User: The target is a tail assembly chaperone from an unclassified Mesorhizobium, and the binder is a nanobody.

Target: MKFVLTKEYRYWWPVKIERPDPVNPGKWQVQSYMHEFVGVSEDEAKALNKEIEALSTAEEKRAHEHDLLIKASRNWRDVIDDDKNAVEFTEELLRQALQDTWYRVGLYNAYASSLASPAARKGN

Starting nanobody: QVQLVESGGGLVQAGGSLRLSCAASERTFNIVAMGWFRQAPGKEREFVAAINLVVGSTDYADSVKGRFTISRDNNKNTISLQMNSLKPEDTAVYYCAAQTYKVYEGLIYFEYHWGQGTQVTVSS

How does the starting design sit?

Expert: Its binding loops, the CDRs, gather along a helical stretch of the target. Numbering is sequential along each chain, with no antibody scheme. Binder F29 and V32 in CDR1, with Y101, I108 and F110 in CDR3, cover target residues from V105 to A116. In CDR2, V54 and V55 reach the target strand carrying W13, P14 and K16, while D59 forms a salt bridge with target R121. Framework F37 and F47 rest against the target's tail, R121 to G123.

All structures and outcomes here are computed, with no binding measurements behind them.

User: What happens with the replacements Q99L and E105Y?

Expert: Binder Q99 only grazes target A116, and E105 brushes target A45, K46 and N49. The modelled interaction gets stronger, making this the working design. L99 packs against target A116 and A120. Y105 lies against target I52, E53, K61 and E65, and its backbone hydrogen-bonds to N49. Both probably fill loosely covered surface, though their contributions can't be separated.

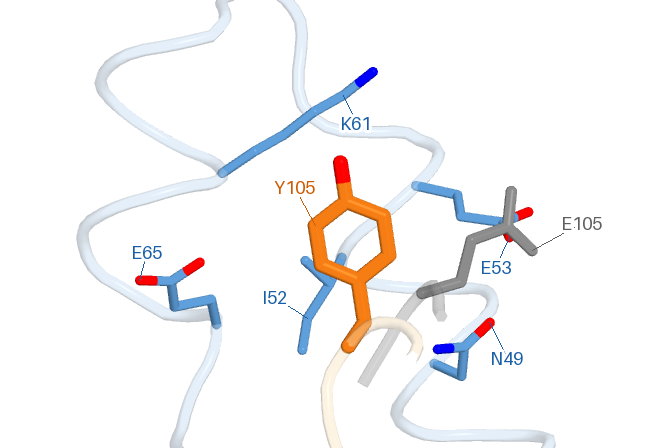
E105Y near target N49, I52, E53, K61 and E65, with the old binder laid onto the new pose (old side chain gray, new orange, target blue). In every panel, a dashed line is a polar contact in that particular model; a bond that most other predictions lack is treated as absent in the text.

User: And F29L with Y112E?

Expert: Binder F29 makes a backbone hydrogen bond to target N109, while Y112 covers target A119, A120, G123 and N124 and bonds to the backbone there. The predicted interaction becomes much weaker, so neither replacement stays. L29 keeps the bond and touches target V105, but E112 hardly reaches target G123. A looser hold on the tail may be responsible, although F29L could contribute.

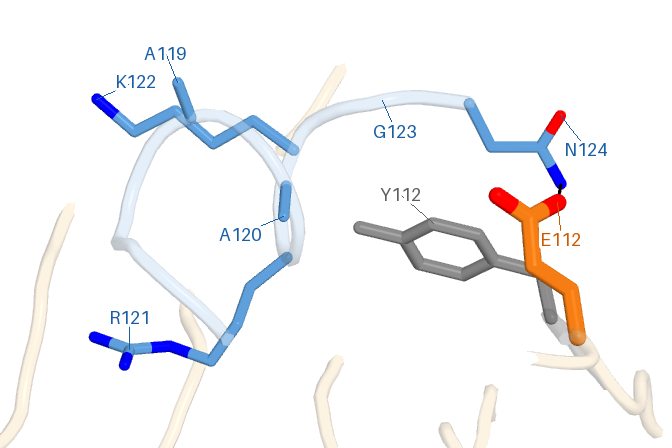
Y112E beside target A119 to N124.

User: What about T28I and L107Y?

Expert: Binder T28 has no steady contact, and L107 touches target A45, N49 and L68. This pair strengthens the modelled interaction and joins the working design. I28 also lacks a steady partner, whereas Y107 packs against target E42, A45 and N49 and hydrogen-bonds to E42. A ring whose hydroxyl reaches the acid is a plausible explanation, but this round doesn't isolate it.

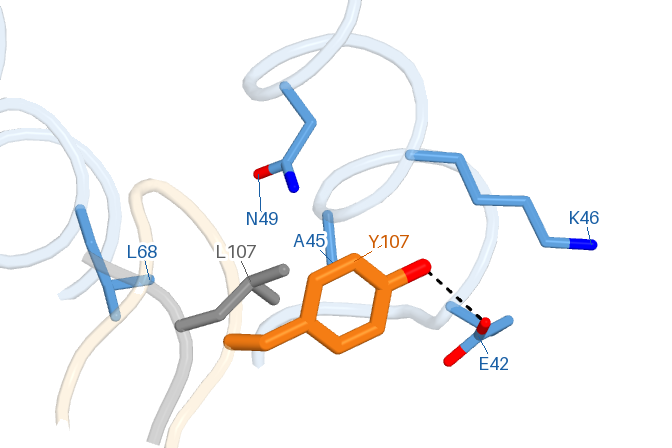
L107Y among target E42, A45, K46, N49 and L68.

User: How does Y112T fare?

Expert: Binder Y112 still spans target A119, A120, G123 and N124. With threonine, the modelled interaction grows stronger, and the replacement is kept. T112 touches target G123 and bonds to the N124 backbone, while binder L99 gains target A119. The large ring is evidently dispensable, and a small, neutral polar group may suit the chain's end better.

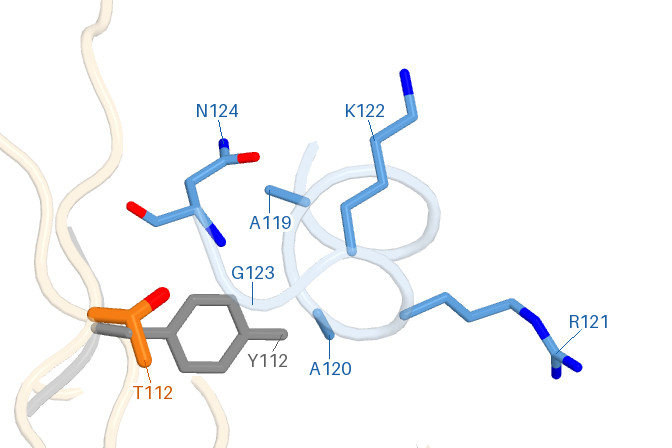
Y112T beside target A119 to N124.

User: What does Y101W do?

Expert: Binder Y101 lies against target Y108, N109 and A112, hydrogen-bonding to both the side chain and backbone of N109. The predicted interaction weakens, so tyrosine stays. W101 keeps those neighbours but loses the backbone bond, suggesting that its ring nitrogen can't fully stand in for the hydroxyl.

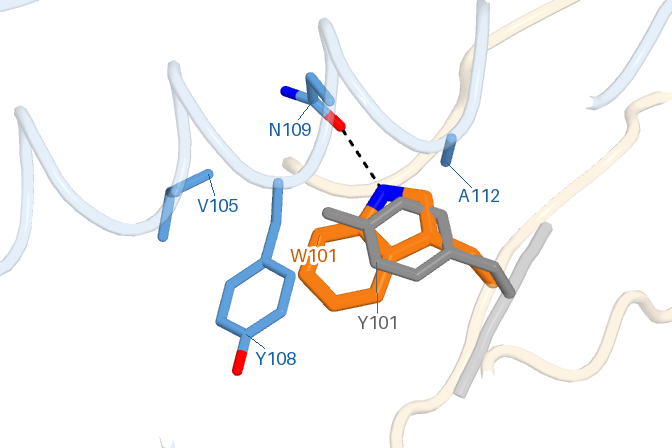
Y101W with target V105, Y108, N109 and A112.

User: And V55L in CDR2?

Expert: Binder V55 rests on target W13 and P14. Leucine gives a weaker modelled interaction and is dropped. It touches the same pair, but binder F37, F47 and N52 lose contacts with target G123, R121 and S113, respectively. The longer side chain may shift how the nanobody sits.

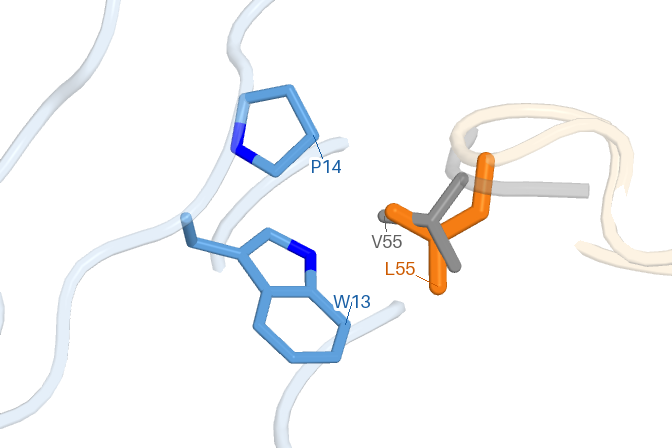
V55L against target W13 and P14.

User: What comes of I31L?

Expert: Binder I31, in CDR1, makes no lasting target contact. The modelled interaction comes out stronger, and L31 enters the working design. It makes no lasting contact either. Binder V54 regains target N109, but that also happens with Y101W and V55L, so the contacts don't explain the gain.

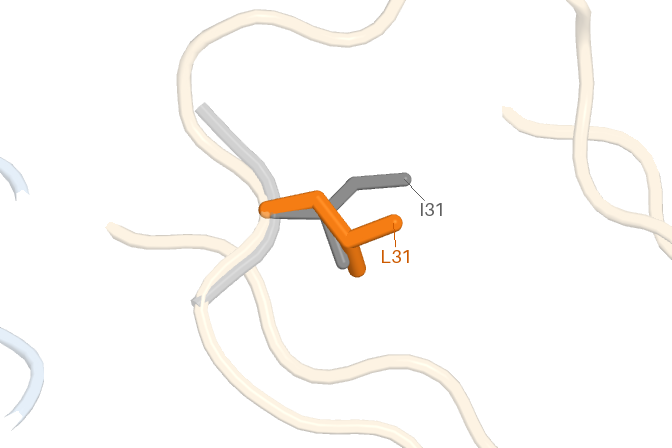
I31L, with no target residue close enough to draw.

User: How about L53N?

Expert: Binder L53, in CDR2, only skims target K16. The predicted interaction is far weaker, and leucine remains. N53 has no steady partner, and binder L99 and Y104 lose packing against target A116 and E53, respectively. Leucine might support the loops' shape, though the contacts leave the cause unclear.

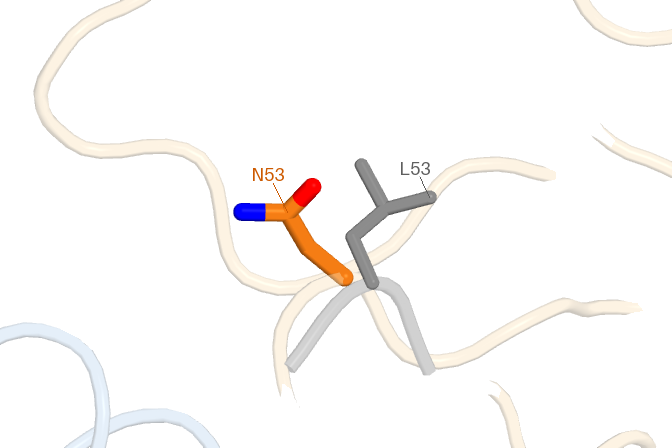
L53N, with no target residue near enough to show.

User: What follows from L99F and Y104L?

Expert: Binder L99 covers target A116, A119 and A120, while Y104 touches target N49 and E53 and hydrogen-bonds to E53. Together they weaken the modelled interaction greatly and are discarded. F99 loses steady contact, L104 has only a backbone bond to target N49, and binder D59 loses its salt bridge. The ring may fit the alanine patch poorly, and leucine lacks a hydroxyl for target E53.

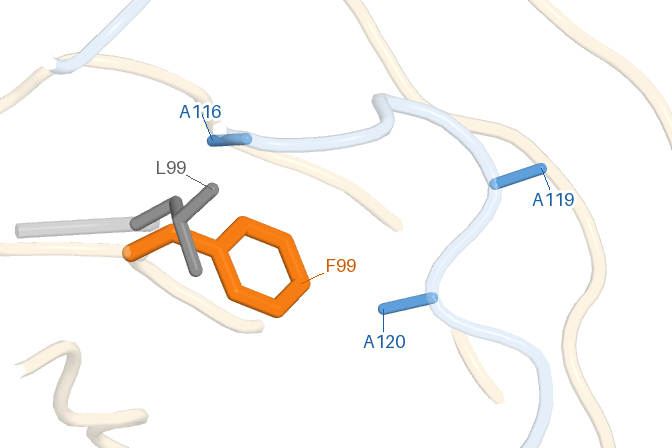
L99F near target A116, A119 and A120.

User: And D59E with Y105F?

Expert: Binder D59 pairs with target R121, and Y105 contacts target N49, I52, E53 and E65. A much weaker interaction is predicted, leaving the working design unchanged. E59 pairs with target K122 instead and touches P118, while binder F37 and F47 lose target R121. F105 contacts target I52, E53 and K61. The longer acid may rearrange the tail, though the missing hydroxyl could also matter.

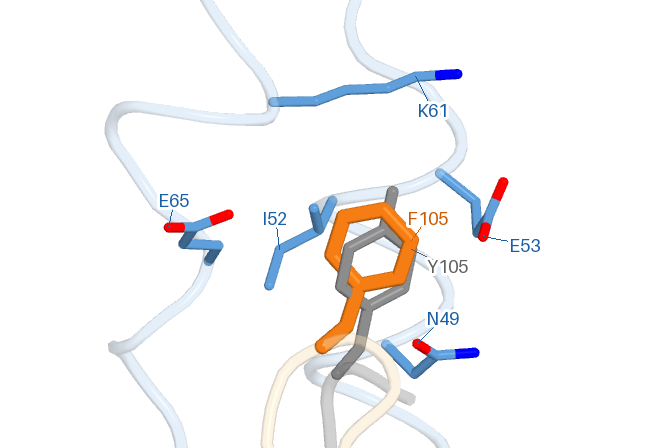
Y105F among target N49, I52, E53, K61 and E65.

User: What does N30Y bring?

Expert: Binder N30, in CDR1, lightly brushes target N109. The modelled interaction gets weaker, so asparagine is retained. Y30 reaches target V105, but binder L99 loses target A116 and A119, and binder F37 loses target R121. The local gain seems to cost packing elsewhere.

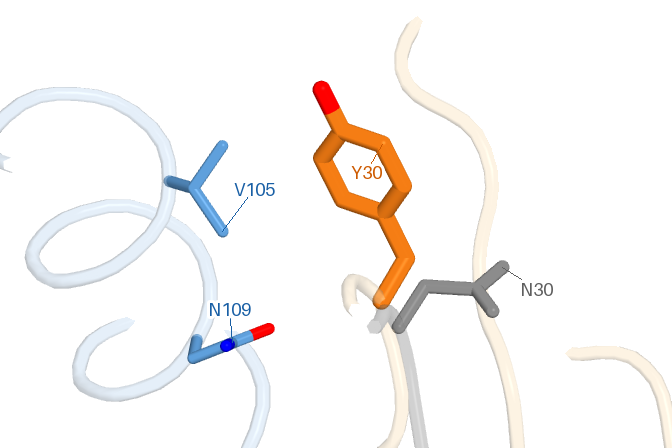
N30Y near target V105 and N109.

User: What about I108N and F110W?

Expert: Binder I108 sits against target L68, Y111 and A112, and F110 against target A112, L115, A116 and A119. The predicted interaction weakens sharply, and both replacements are set aside. No reliable pose emerges, so the new contacts are unknown. Asparagine's polarity or tryptophan's bulk could each disturb this hydrophobic patch.

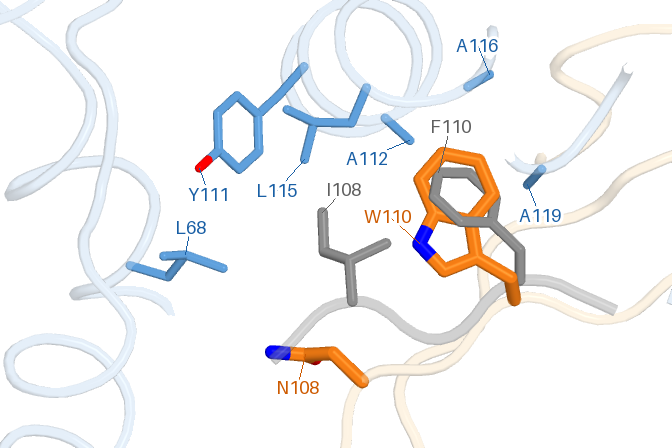
I108N and F110W laid onto the earlier design's pose, near target L68, Y111, A112, L115, A116 and A119.

User: How does Y105M do?

Expert: Binder Y105 spans target N49, I52, E53 and E65. Methionine makes the modelled interaction weaker and isn't kept. It touches target I52 and E53 and bonds through its backbone to N49, but neighbouring binder Y104 loses its hold on N49 and E53. The ring at 105 probably helps position this part of CDR3.

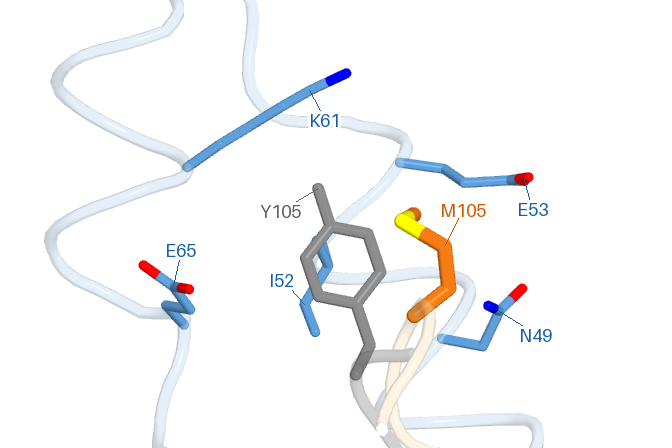
Y105M among target N49, I52, E53, K61 and E65.

User: And Y107R with T112W?

Expert: Binder Y107 lies along target E42, A45, K46 and N49, hydrogen-bonding to E42, while T112 touches target G123. This round yields a far weaker predicted interaction, so neither carries forward. R107 forms a salt bridge with target E42 but packs only against N49, and W112 touches target A120 and G123. Lost helix packing may outweigh the charge pair, with tryptophan's share uncertain.

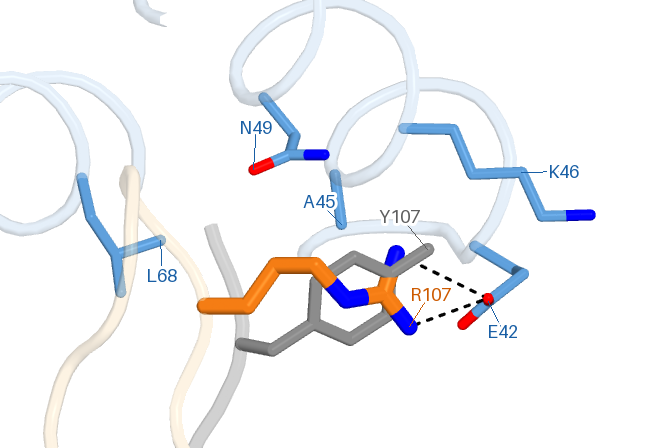
Y107R beside target E42, A45, K46, N49 and L68.

User: What happens with Y105G and Y107M?

Expert: Between them, these binder tyrosines cover target E42, A45, K46, N49, I52, E53 and E65. The modelled interaction turns much weaker, and both tyrosines stay. G105 merely grazes target N49 and I52, and M107 scarcely meets target L68. Removing the rings likely sacrifices broad packing, and glycine may also loosen the loop.

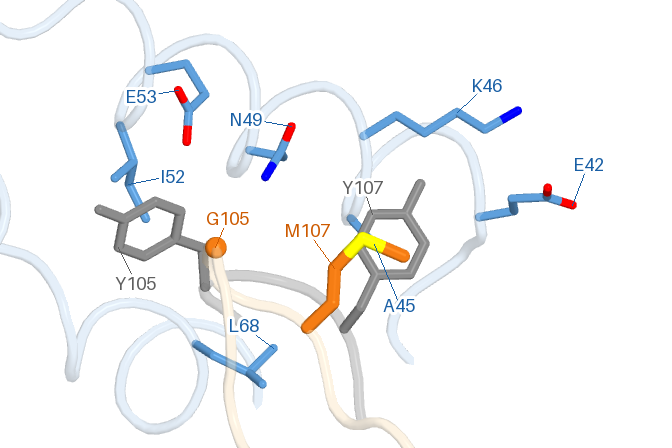
Y105G and Y107M with target E42, A45, K46, N49, I52, E53 and L68.

User: What about Y107R alone?

Expert: Binder Y107 bonds to target E42 and packs along that helix as far as N49. Arginine by itself greatly weakens the predicted interaction and is dropped. The salt bridge to target E42 forms again, but packing against E42, A45 and K46 disappears. Matching the charge apparently can't replace the ring's fit.

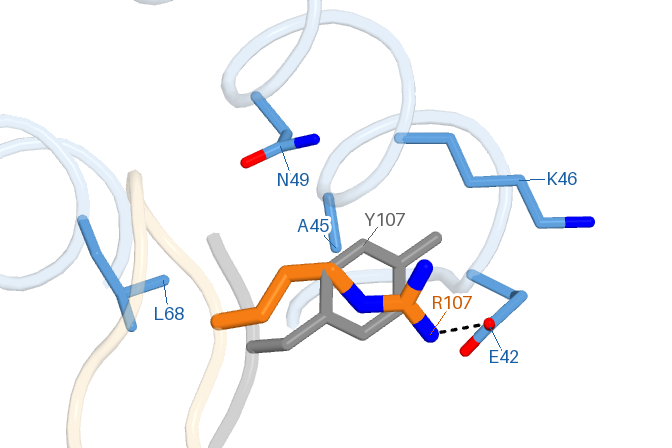
Y107R near target E42, A45, K46, N49 and L68.

User: How do V32I and Y101V fare?

Expert: Binder V32 touches target N109 and S113, while Y101 contacts target Y108, N109 and A112. The modelled interaction is much weaker, so the working design stands. The pose is too uncertain to assign contacts. Valine can't supply tyrosine's hydrogen bonds to target N109, a likely cost, although V32I may contribute.

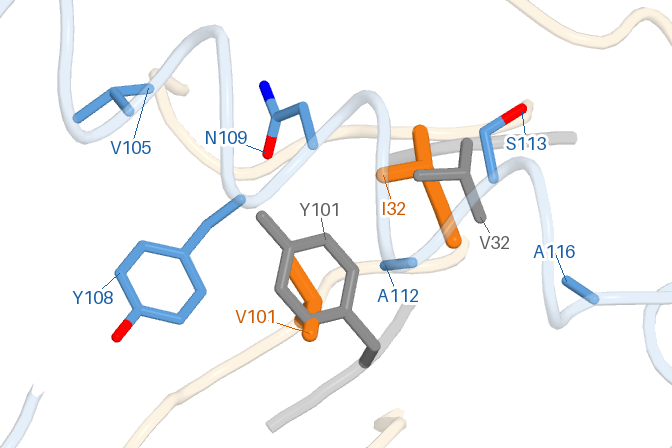
V32I and Y101V with target V105, Y108, N109, A112, S113 and A116.

User: And V32I with L99W?

Expert: Binder V32 meets target N109 and S113, and L99 covers target A116, A119 and A120. The predicted interaction gets far weaker, and neither is adopted. I32 adds target A112, while W99 leaves the alanines for target R121, which binder F37 and F47 lose. As with phenylalanine, position 99 may lack room for a ring, though neither aromatic replacement appears alone.

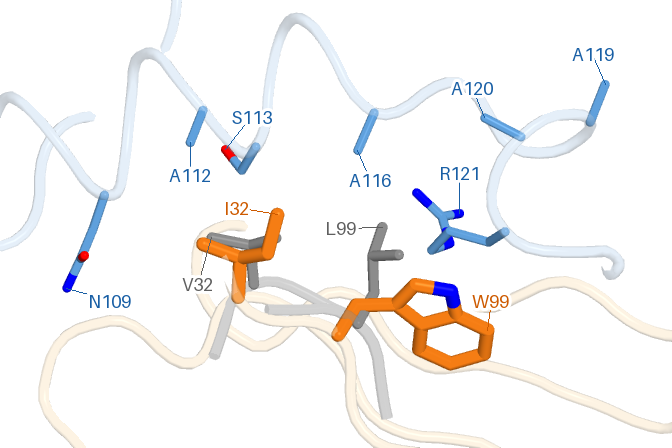
V32I and L99W with target N109, A112, S113, A116 and A119 to R121.

User: Which design is best overall?

Expert: It is the working design carrying T28I, I31L, Q99L, E105Y, L107Y and Y112T. Its modelled interaction is much stronger than the starting design's, and its interface is confidently predicted.

Final nanobody: QVQLVESGGGLVQAGGSLRLSCAASERIFNLVAMGWFRQAPGKEREFVAAINLVVGSTDYADSVKGRFTISRDNNKNTISLQMNSLKPEDTAVYYCAALTYKVYYGYIYFETHWGQGTQVTVSS

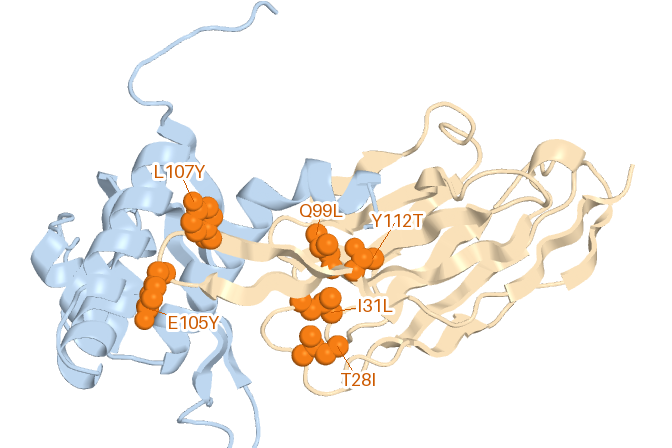
The whole final complex, target pale blue and binder pale orange, with side chains that differ from the start as orange spheres.

User: What does this target want from a binder?

Expert: The predictions favor closely fitting hydrophobic side chains along the target's alanine-rich helical surface: binder L99, I108 and F110, with Y101 hydrogen-bonding to target N109. Along target E42 to E53, they favor tyrosines at binder positions 104, 105 and 107, which offer broad packing and, at 104 and 107, hydrogen bonds to glutamates.

At the target's tail, the preferred arrangement has binder D59 paired with target R121, framework F37 and F47 alongside, and a small polar threonine at binder 112. Valine at binder 55 suits the target strand, and leucines at binder 31 and 53 are favored despite little direct contact.

The predictions discourage trading a ring for a charge at binder 107, making 53 polar, or enlarging 30, 55 or 101. Paired replacements also suggest, less certainly, avoiding aromatic bulk at binder 99, glutamate at 59 or 112, and added polarity or bulk at 108 and 110.